A tryptophan sits in this site on our target, a Knr4/Smi1-like domain-containing protein from Bacteroidota, surrounded by loops that carry tyrosines and aspartates. Facing it was a helical minibinder of 73 residues. Every structure and binding effect described here was computed, and nothing was measured.

The target sequence was: MTIEAAIEEIKKFWNDEEELPFGLSDNSAHVERLEKEFGRALPEDLKKYVSSFAPSEDFYFLTAGNPTVMYGIDNLKYVQDGYNYDSSSKSELEDWDKGSFIFADEGADPILINMDAPEHGILRLEHGAGNWDYGDVVADDFAQFLLCSAALHHALSNFEEDGIVDDDNGFCLAKNAAKWYFPKMKKWAGDHYEIWCGVFENN

The binder began as: MEEENLKELKEVVEKIFSKKELEEFKPLLEKKIEYFYDIFLFYKERGGDYEFLINAMRRVLKPVYLNYKRYGR

A model of the two together, with the target as the first chain:
């Protein structure tokens, strides 16, 4: 699935007050800046995302936990304080993989692509694990990540007053949202179904 | 949570939100304070000056506040 196709699929269900911010601007000049800063060509999928789809400002998808912030164009950059750089000491953090490109985070858990192995998909790493060796592959590519993120946001916000029911019966997606979300995610999330649905005990 | 770090987190939160916003956010903020404290410590221990800490915590806290204001959770 291409990013364009994912955006078209999202548009079929997107009913939030904020307009979907992906694909609204041409960021080709920013790609040139990034390639200069990183000292390398960006992988084709990342270059396409940044140049043609990245939002102009930070955009937030609801999740079962903290919202995912999709970084706006000015936050797509080489220096990422707390991840690869310590601004207090003005030095690089040596435990960070220099091939990692952060484009989002979920409660400080960085969401990234490995520029040296972009075929490994979209990763979400654990910030509190004491190193960067822990995390999950959450999507095959940007298209799947956007589609799944938008679907979760929609399920949580557009079916019922409370999208999550957390009681003696467990942590569940609300009934009408579940009827829409789980069948869709069986197709859209593919091998990553557990990442997007497993937290909900009624999946 | 250590008292000194928690006090610093609360000072950062006061830089992000108006007093009116804090009164509205207070029930959820207090309920989730340990979660926000862990994220604050991550950024603080990984470096960053005070301006960075405020900006990083704003990105974490603002969406949670806006969701709470809209949905009550």
């Amino acid at each position: 699935m291409t990013i364009e196709a994912a955006i078209e699929e999202i548009k079929k269900f997107w009913n939030d007050e904020e307009e979907l911010p992906f694909g609204l601007s041409d960021n080709s000049a920013h790609v040139e800046r990034l390639e200069k800063e990183f000292g390398r060509a960006l992988p084709e999928d990342l270059k396409k995302y940044v140049s043609s789809f990245a939002p102009s400002e930070d955009f937030y998808f609801l999740t079962a936990g903290n919202p995912t912030v999709m970084y706006g164009i000015d936050n797509l950059k080489y220096v990422q304080d707390g991840y690869n750089y310590d601004s207090s000491s003005k030095s690089e953090l040596e435990d960070w993989d220099k091939g990692s490109f952060i484009f989002a985070d979920e409660g400080a858990d960085p969401i990234l692509i490995n520029m040296d192995a972009p075929e490994h998909g979209i990763l979400r790493l654990e910030h509190g694990a004491g190193n960067w060796d822990y995390g999950d592959v959450v999507a095959d590519d940007f298209a799947q990540f956007l589609l799944c993120s938008a679907a979760l946001h929609h399920a949580l916000s557009n079916f019922e007053e409370d999208g999550i029911v957390d009681d003696d019966n467990g942590f569940c997606l609300a009934k009408n949202a579940a009827k829409w979300y789980f069948p869709k995610m069986k197709k859209w999330a593919g091998d990553h179904y557990e990442i997007w649905c497993g937290v909900f005990e009624n999946n | 949570m250590e008292e000194e770090n928690l006090k610093e987190l609360k000072e950062v939160v006061e830089k992000i939100f108006s007093k009116k916003e804090l009164e509205e956010f207070k029930p959820l903020l207090e309920k989730k304070i340990e979660y926000f404290y862990d994220i604050f410590l991550f950024y603080k221990e990984r470096g960053g000056d005070y301006e960075f800490l405020i900006n990083a915590m704003r990105r974490v806290l603002k969406p949670v506040y806006l969701n709470y204001k809209r949905y009550g959770r």

The binder's second helix met the target around Tyr83 and that tryptophan, Trp132, while its third helix ran past target Asp81, Tyr71 and Leu62. Each step made one or more swaps in the parent sequence, meaning the best design up to that point, and was judged against it.

The first step was R46N, and the modelled interface deteriorated sharply. From the second helix, Arg46 had hydrogen-bonded to the backbone of target Gly82 and Tyr83, lain against Gly82 and Leu93, and formed a salt bridge with Asp95. The variant could not be placed reliably. Asparagine, short and neutral, probably could not span those partners.

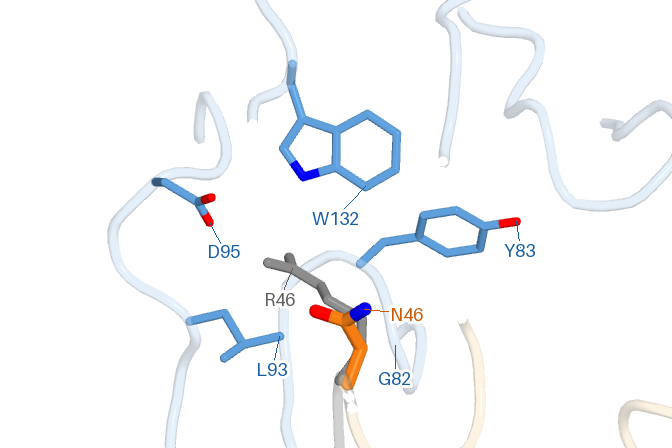
R46N is shown near target Gly82, Tyr83, Leu93 and Asp95, with the old side chain gray, the new one orange and target residues blue. These views use one predicted model apiece and draw its polar contacts as dashes; the text follows the consensus of the predictions, so the two can differ.

Next came G48H/D49Q/Y71E, which was far inferior by the score. In the binder's loop, Gly48 had grazed the target and the Asp49 backbone had hydrogen-bonded to target Ser87, while binder Tyr71 had rested on target Ser157. No dependable pose emerged. Crowding the loop or losing the aromatic ring could have been responsible, but the swaps were not separated.

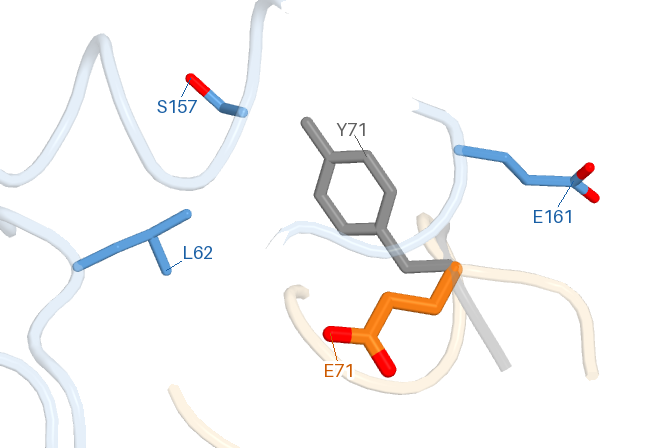
Y71E is laid onto the earlier pose beside target Leu62, Ser157 and Glu161.

With N5D/R59K/R70K, the modelled interface deteriorated. Asn5, in the first helix, had no lasting contact. In the third helix, Arg59 had packed against and hydrogen-bonded to target Tyr71 while pairing with Asp105, and binder Arg70 had paired with target Asp16. The new pose was uncertain. Lysine keeps the charge but lacks arginine's flat, multiply bonding head, which may have mattered at either position.

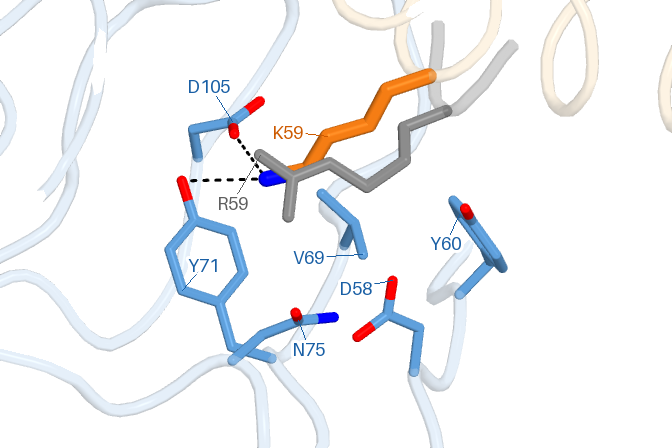
R59K appears with target Asp58, Tyr71 and Asp105.

P63Q proved inferior by the score. Pro63, in the third helix, had nestled against target Tyr60 and Pro67, and the variant had no trustworthy placement. A compact, nonpolar ring plausibly suited that surface better than a flexible amide.

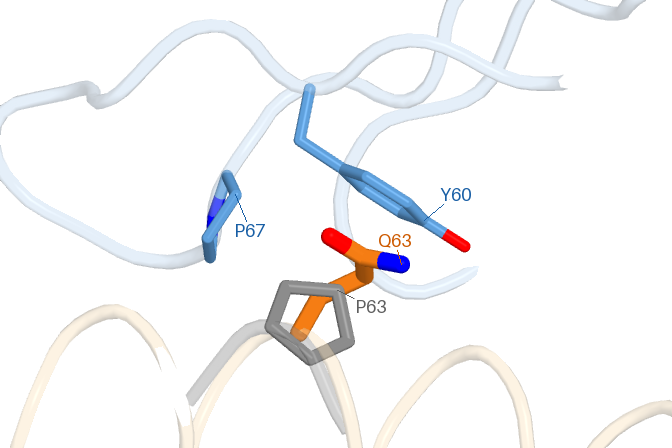
P63Q is overlaid on the earlier pose next to target Tyr60 and Pro67.

After F42N, the modelled interface deteriorated greatly. Phe42 had projected from the second helix into a cluster of target Tyr83, Ala108, His127 and Trp132. The prediction no longer settled on a pose, and I would infer that a small polar group could not replace a ring among those aromatic neighbours.

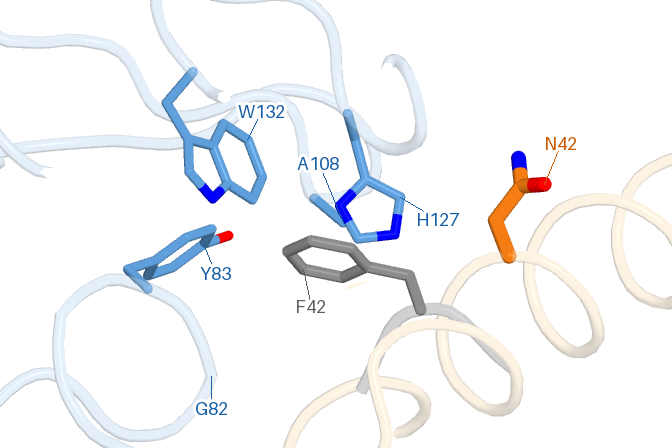
F42N is seen among target Tyr83, Ala108, His127 and Trp132.

R59H was far inferior by the score. The binder could not be positioned with confidence. Histidine is shorter than arginine and mostly uncharged, so it probably could not maintain both the hydrogen bond to target Tyr71 and the salt bridge to Asp105.

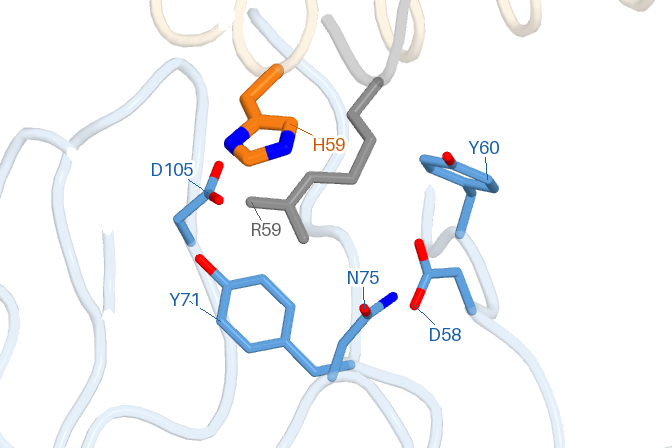
R59H is drawn with target Asp58, Tyr71 and Asp105.

The swap F52E made the modelled interface deteriorate severely. Phe52, early in the third helix, had leaned on target Asp81. There was no reliable new pose to inspect, but glutamate would have brought a negative charge toward that aspartate, making repulsion a likely cause.

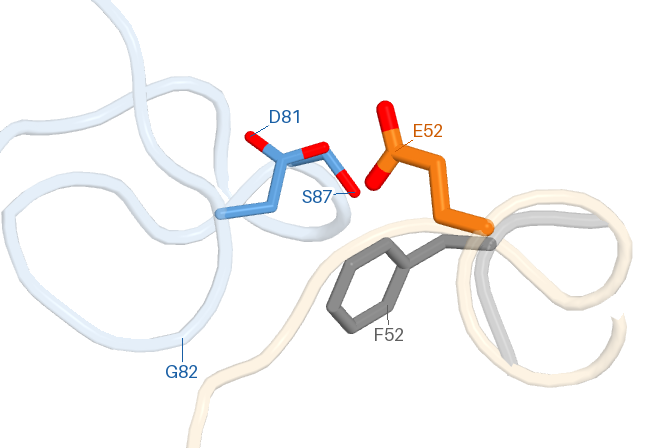
F52E is superimposed on the earlier pose near target Asp81, Gly82 and Ser87.

G47Y came out markedly inferior by the score. This loop glycine had only brushed target Asp86 and Ser88, and the tyrosine variant's placement was unclear. Perhaps the space between the two proteins' loops was too tight for a large ring.

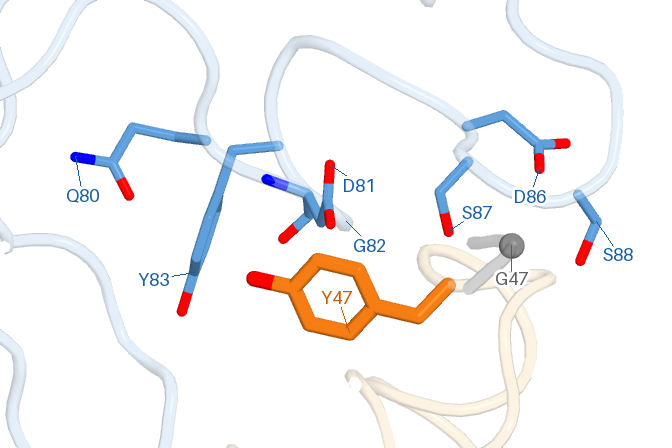
G47Y is laid onto the earlier pose beside target Asp81, Asp86 and Ser88.

With R46M, the modelled interface deteriorated steeply, leaving no convincing pose. Methionine resembles arginine's long, greasy stem, but offers neither hydrogen-bond donors for the target backbone nor a charge for Asp95. Length alone apparently did not suffice.

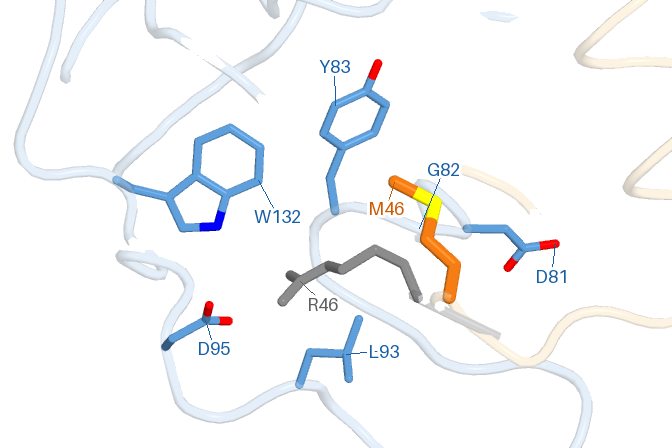
R46M is overlaid on the earlier pose near target Gly82, Tyr83, Leu93 and Asp95.

R46Y was also far inferior by the score, and its pose was unresolved. A rigid ring with one hydroxyl presumably could not reproduce arginine's network with the target backbone and Asp95. The starting design remained the parent sequence.

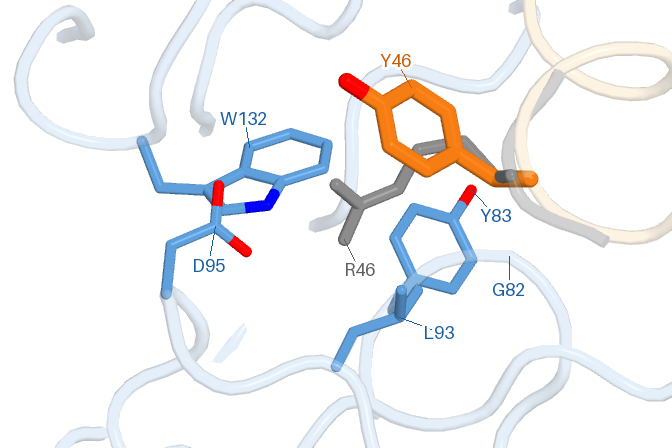
R46Y appears with target Gly82, Tyr83, Asp95 and Trp132.

Then came N67Q, and the modelled interface improved greatly. In the third helix, Gln67 lay against target Leu62 just as Asn67 had, and binder Tyr71 now joined it there. One extra methylene may have let this end of the helix sit better, although so modest a change in contacts did not fully explain the gain. The swap entered the parent sequence.

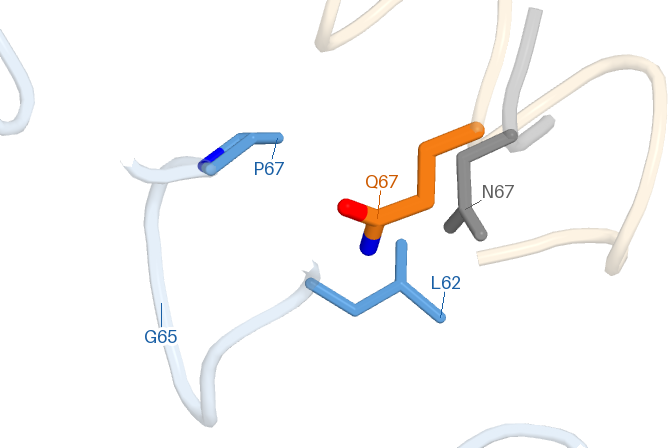
N67Q is shown beside target Leu62, Gly65 and Pro67.

A56N was inferior by the score and was set aside. Ala56, in the third helix, had made no consistent contact, and asparagine only skimmed target Asp81 and Gly82. Elsewhere, binder Tyr35 gained a hydrogen bond to target Asn66, binder Arg46 met target Trp132, and binder Ile39 traded target Gly107 for His127. However, binder Phe42 lost its packing with target Tyr83 and Ala108, which may have outweighed those gains.

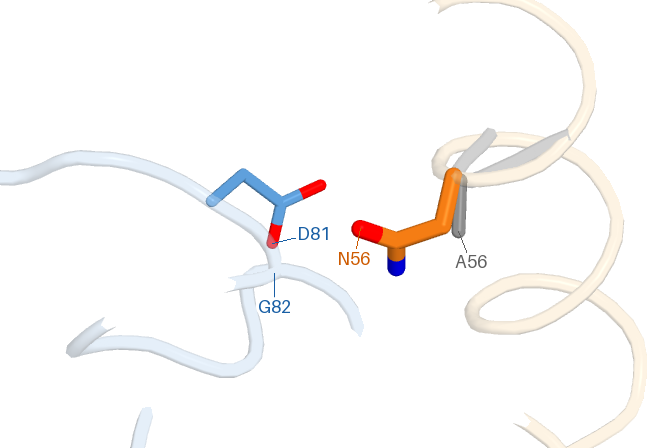
A56N is shown near target Asp81 and Gly82, with the old binder laid onto the new pose.

G47V was superior by the score and was carried forward. In the parent sequence, the Gly47 backbone had hydrogen-bonded to target Ser88. Valine instead made glancing contacts with target Asp81, Gly82 and Tyr85 through Ser88, while binder Arg59 lost its bridge to target Asp105. These contacts gave no clear explanation, though a small branched group may have fitted where tyrosine could not.

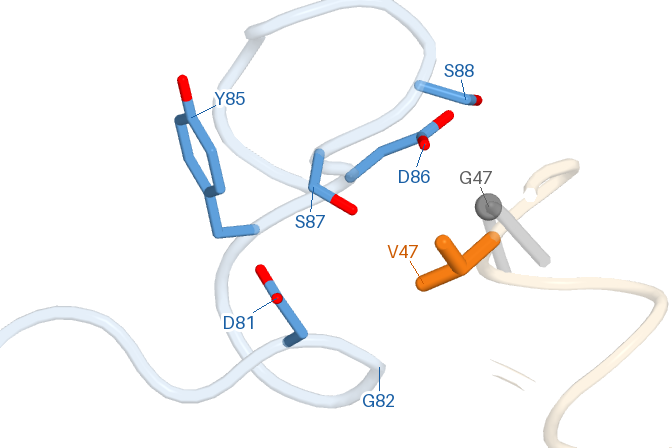
G47V appears with target Asp81, Gly82 and Tyr85 through Ser88.

Under R46T/V47S/Y71H, the modelled interface deteriorated badly, and no credible pose remained. These swaps removed the arginine that bridged to target Asp95, the neighbouring valine, and the tyrosine lying on target Leu62 and Ser157. Earlier steps made the loss of Arg46 the leading suspect, but its share was not isolated.

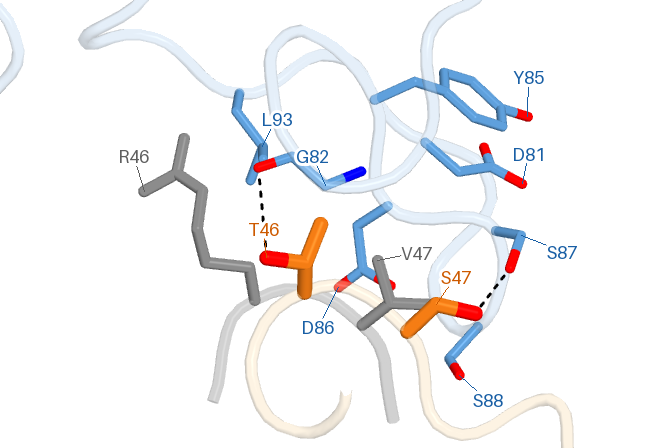
R46T/V47S is drawn near target Asp81, Gly82, Ser88 and Leu93.

R59K/Q67M/R73V was far inferior by the score. Arg59 had been pairing with target Asp58 and resting on target Tyr71, whereas lysine held no steady contact. Met67 packed against target Tyr60, Leu62 and Pro67, where glutamine had met only Leu62. At the binder's tail, Val73 touched target Leu62, replacing arginine's hydrogen bond to the Leu156 backbone. Binder Lys32 and Tyr71 gained contacts with target Gly65 and His153 respectively, but binder Tyr43 let go of target Tyr83. The added packing seemingly did not repay the lost polar contacts.

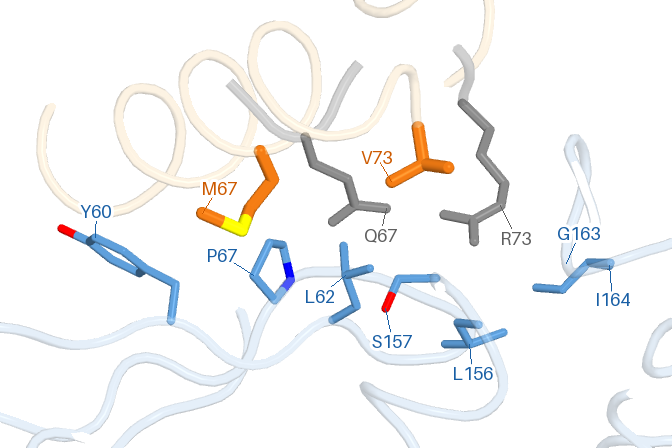
Q67M/R73V is shown with target Tyr60, Leu62, Pro67 and Leu156.

With F52K/A56N/V64I, the modelled interface improved, and all three third-helix swaps joined the parent sequence. Lys52 kept the packing against target Asp81 and added a salt bridge, consistent with glutamate's poor showing there. Asn56 hydrogen-bonded to that aspartate's backbone, and Ile64 packed against target Asn66, which valine had scarcely reached. Binder Gly48 bonded to target Asp86, and binder Arg59 regained its bonds to target Tyr71 and Asp105. Meanwhile, binder Ile39 and Phe42 left target Ala108, and binder Arg73 released target Leu156. No single swap could be credited. Since A56N alone had been inferior, it either depended on its new neighbours or was carried by them.

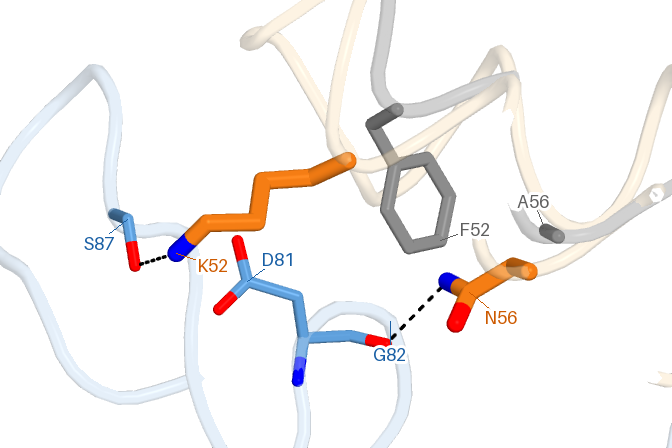
F52K/A56N appears beside target Asp81, Gly82 and Ser87.

R70K turned out inferior by the score. Arg70, late in the third helix, had formed a salt bridge with target Asp16, but lysine found no regular partner, and binder Asn56 lost its bond to target Asp81. The charge was unchanged, so arginine's reach and shape probably mattered.

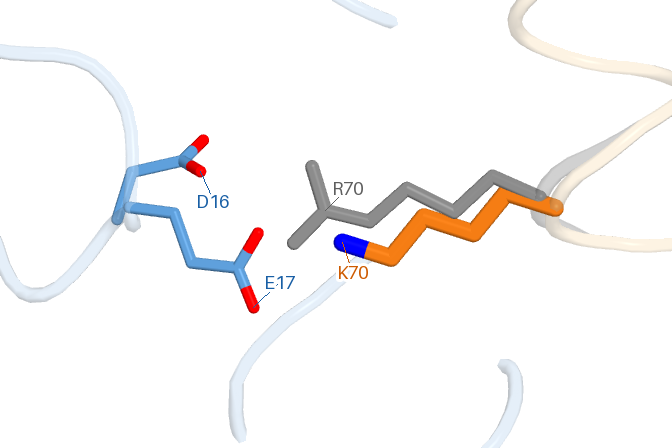
R70K is shown near target Asp16 and Glu17.

Q67N restored the original residue, and the modelled interface deteriorated sharply. In this parent sequence, Gln67 had packed against target Leu62 and Pro67 and hydrogen-bonded to the Gly65 backbone. Asparagine kept only Leu62, suggesting that the same amide on a shorter arm fell short.

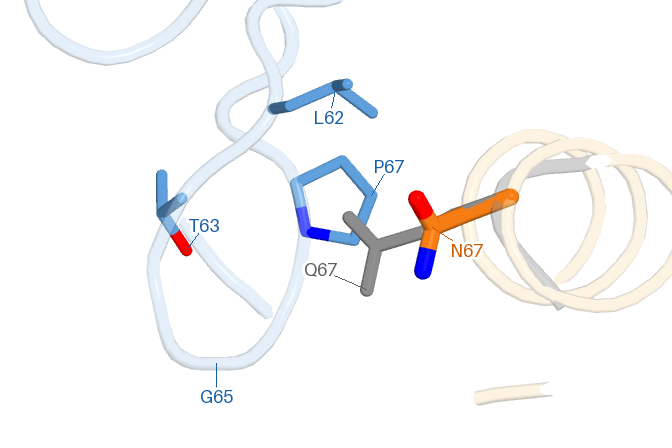
Q67N is drawn with target Leu62, Gly65 and Pro67.

The best design overall therefore carried G47V/F52K/A56N/V64I/N67Q. It was far superior to the start by the score, and its interface was predicted with confidence.

Its sequence was: MEEENLKELKEVVEKIFSKKELEEFKPLLEKKIEYFYDIFLFYKERVGDYEKLINNMRRVLKPIYLQYKRYGR

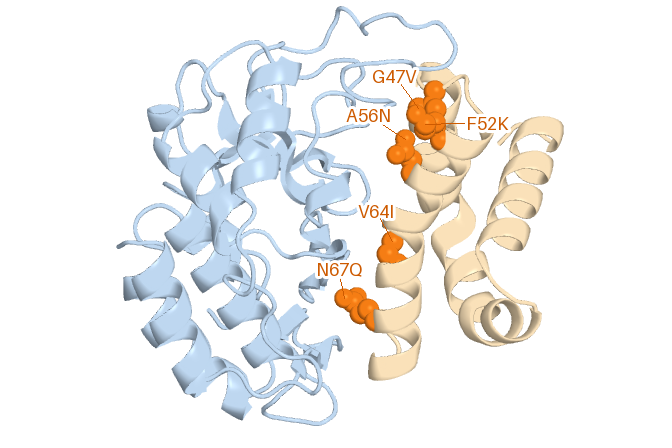
The whole final complex shows the target in pale blue and the binder in pale orange, with side chains that differ from the start as orange spheres.

So what did this target want from a binder? On the second helix, the predictions favored an aromatic Phe42 against target Tyr83, His127 and Trp132, and Arg46 linking the target backbone to Asp95. Binder Tyr35 and Tyr43 added hydrogen bonds, though they were never varied. On the third helix, they favored Arg59 and Arg70 facing target Asp105 and Asp16, a compact Pro63 against target Tyr60 and Pro67, and the longer amide of Gln67 beside target Leu62 and Gly65. They also favored a modest valine at binder position 47 and, as a group, Lys52 and Asn56 at target Asp81 with Ile64 at target Asn66.

The predictions argued against a small polar residue at binder position 42, a neutral replacement at 46, a bulky ring at 47, an acid at 52 and a shorter amide at 67. Nor did they support histidine at 59 or lysine at 70, where the target's aspartates appeared to prefer arginine's reach and shape as well as its charge.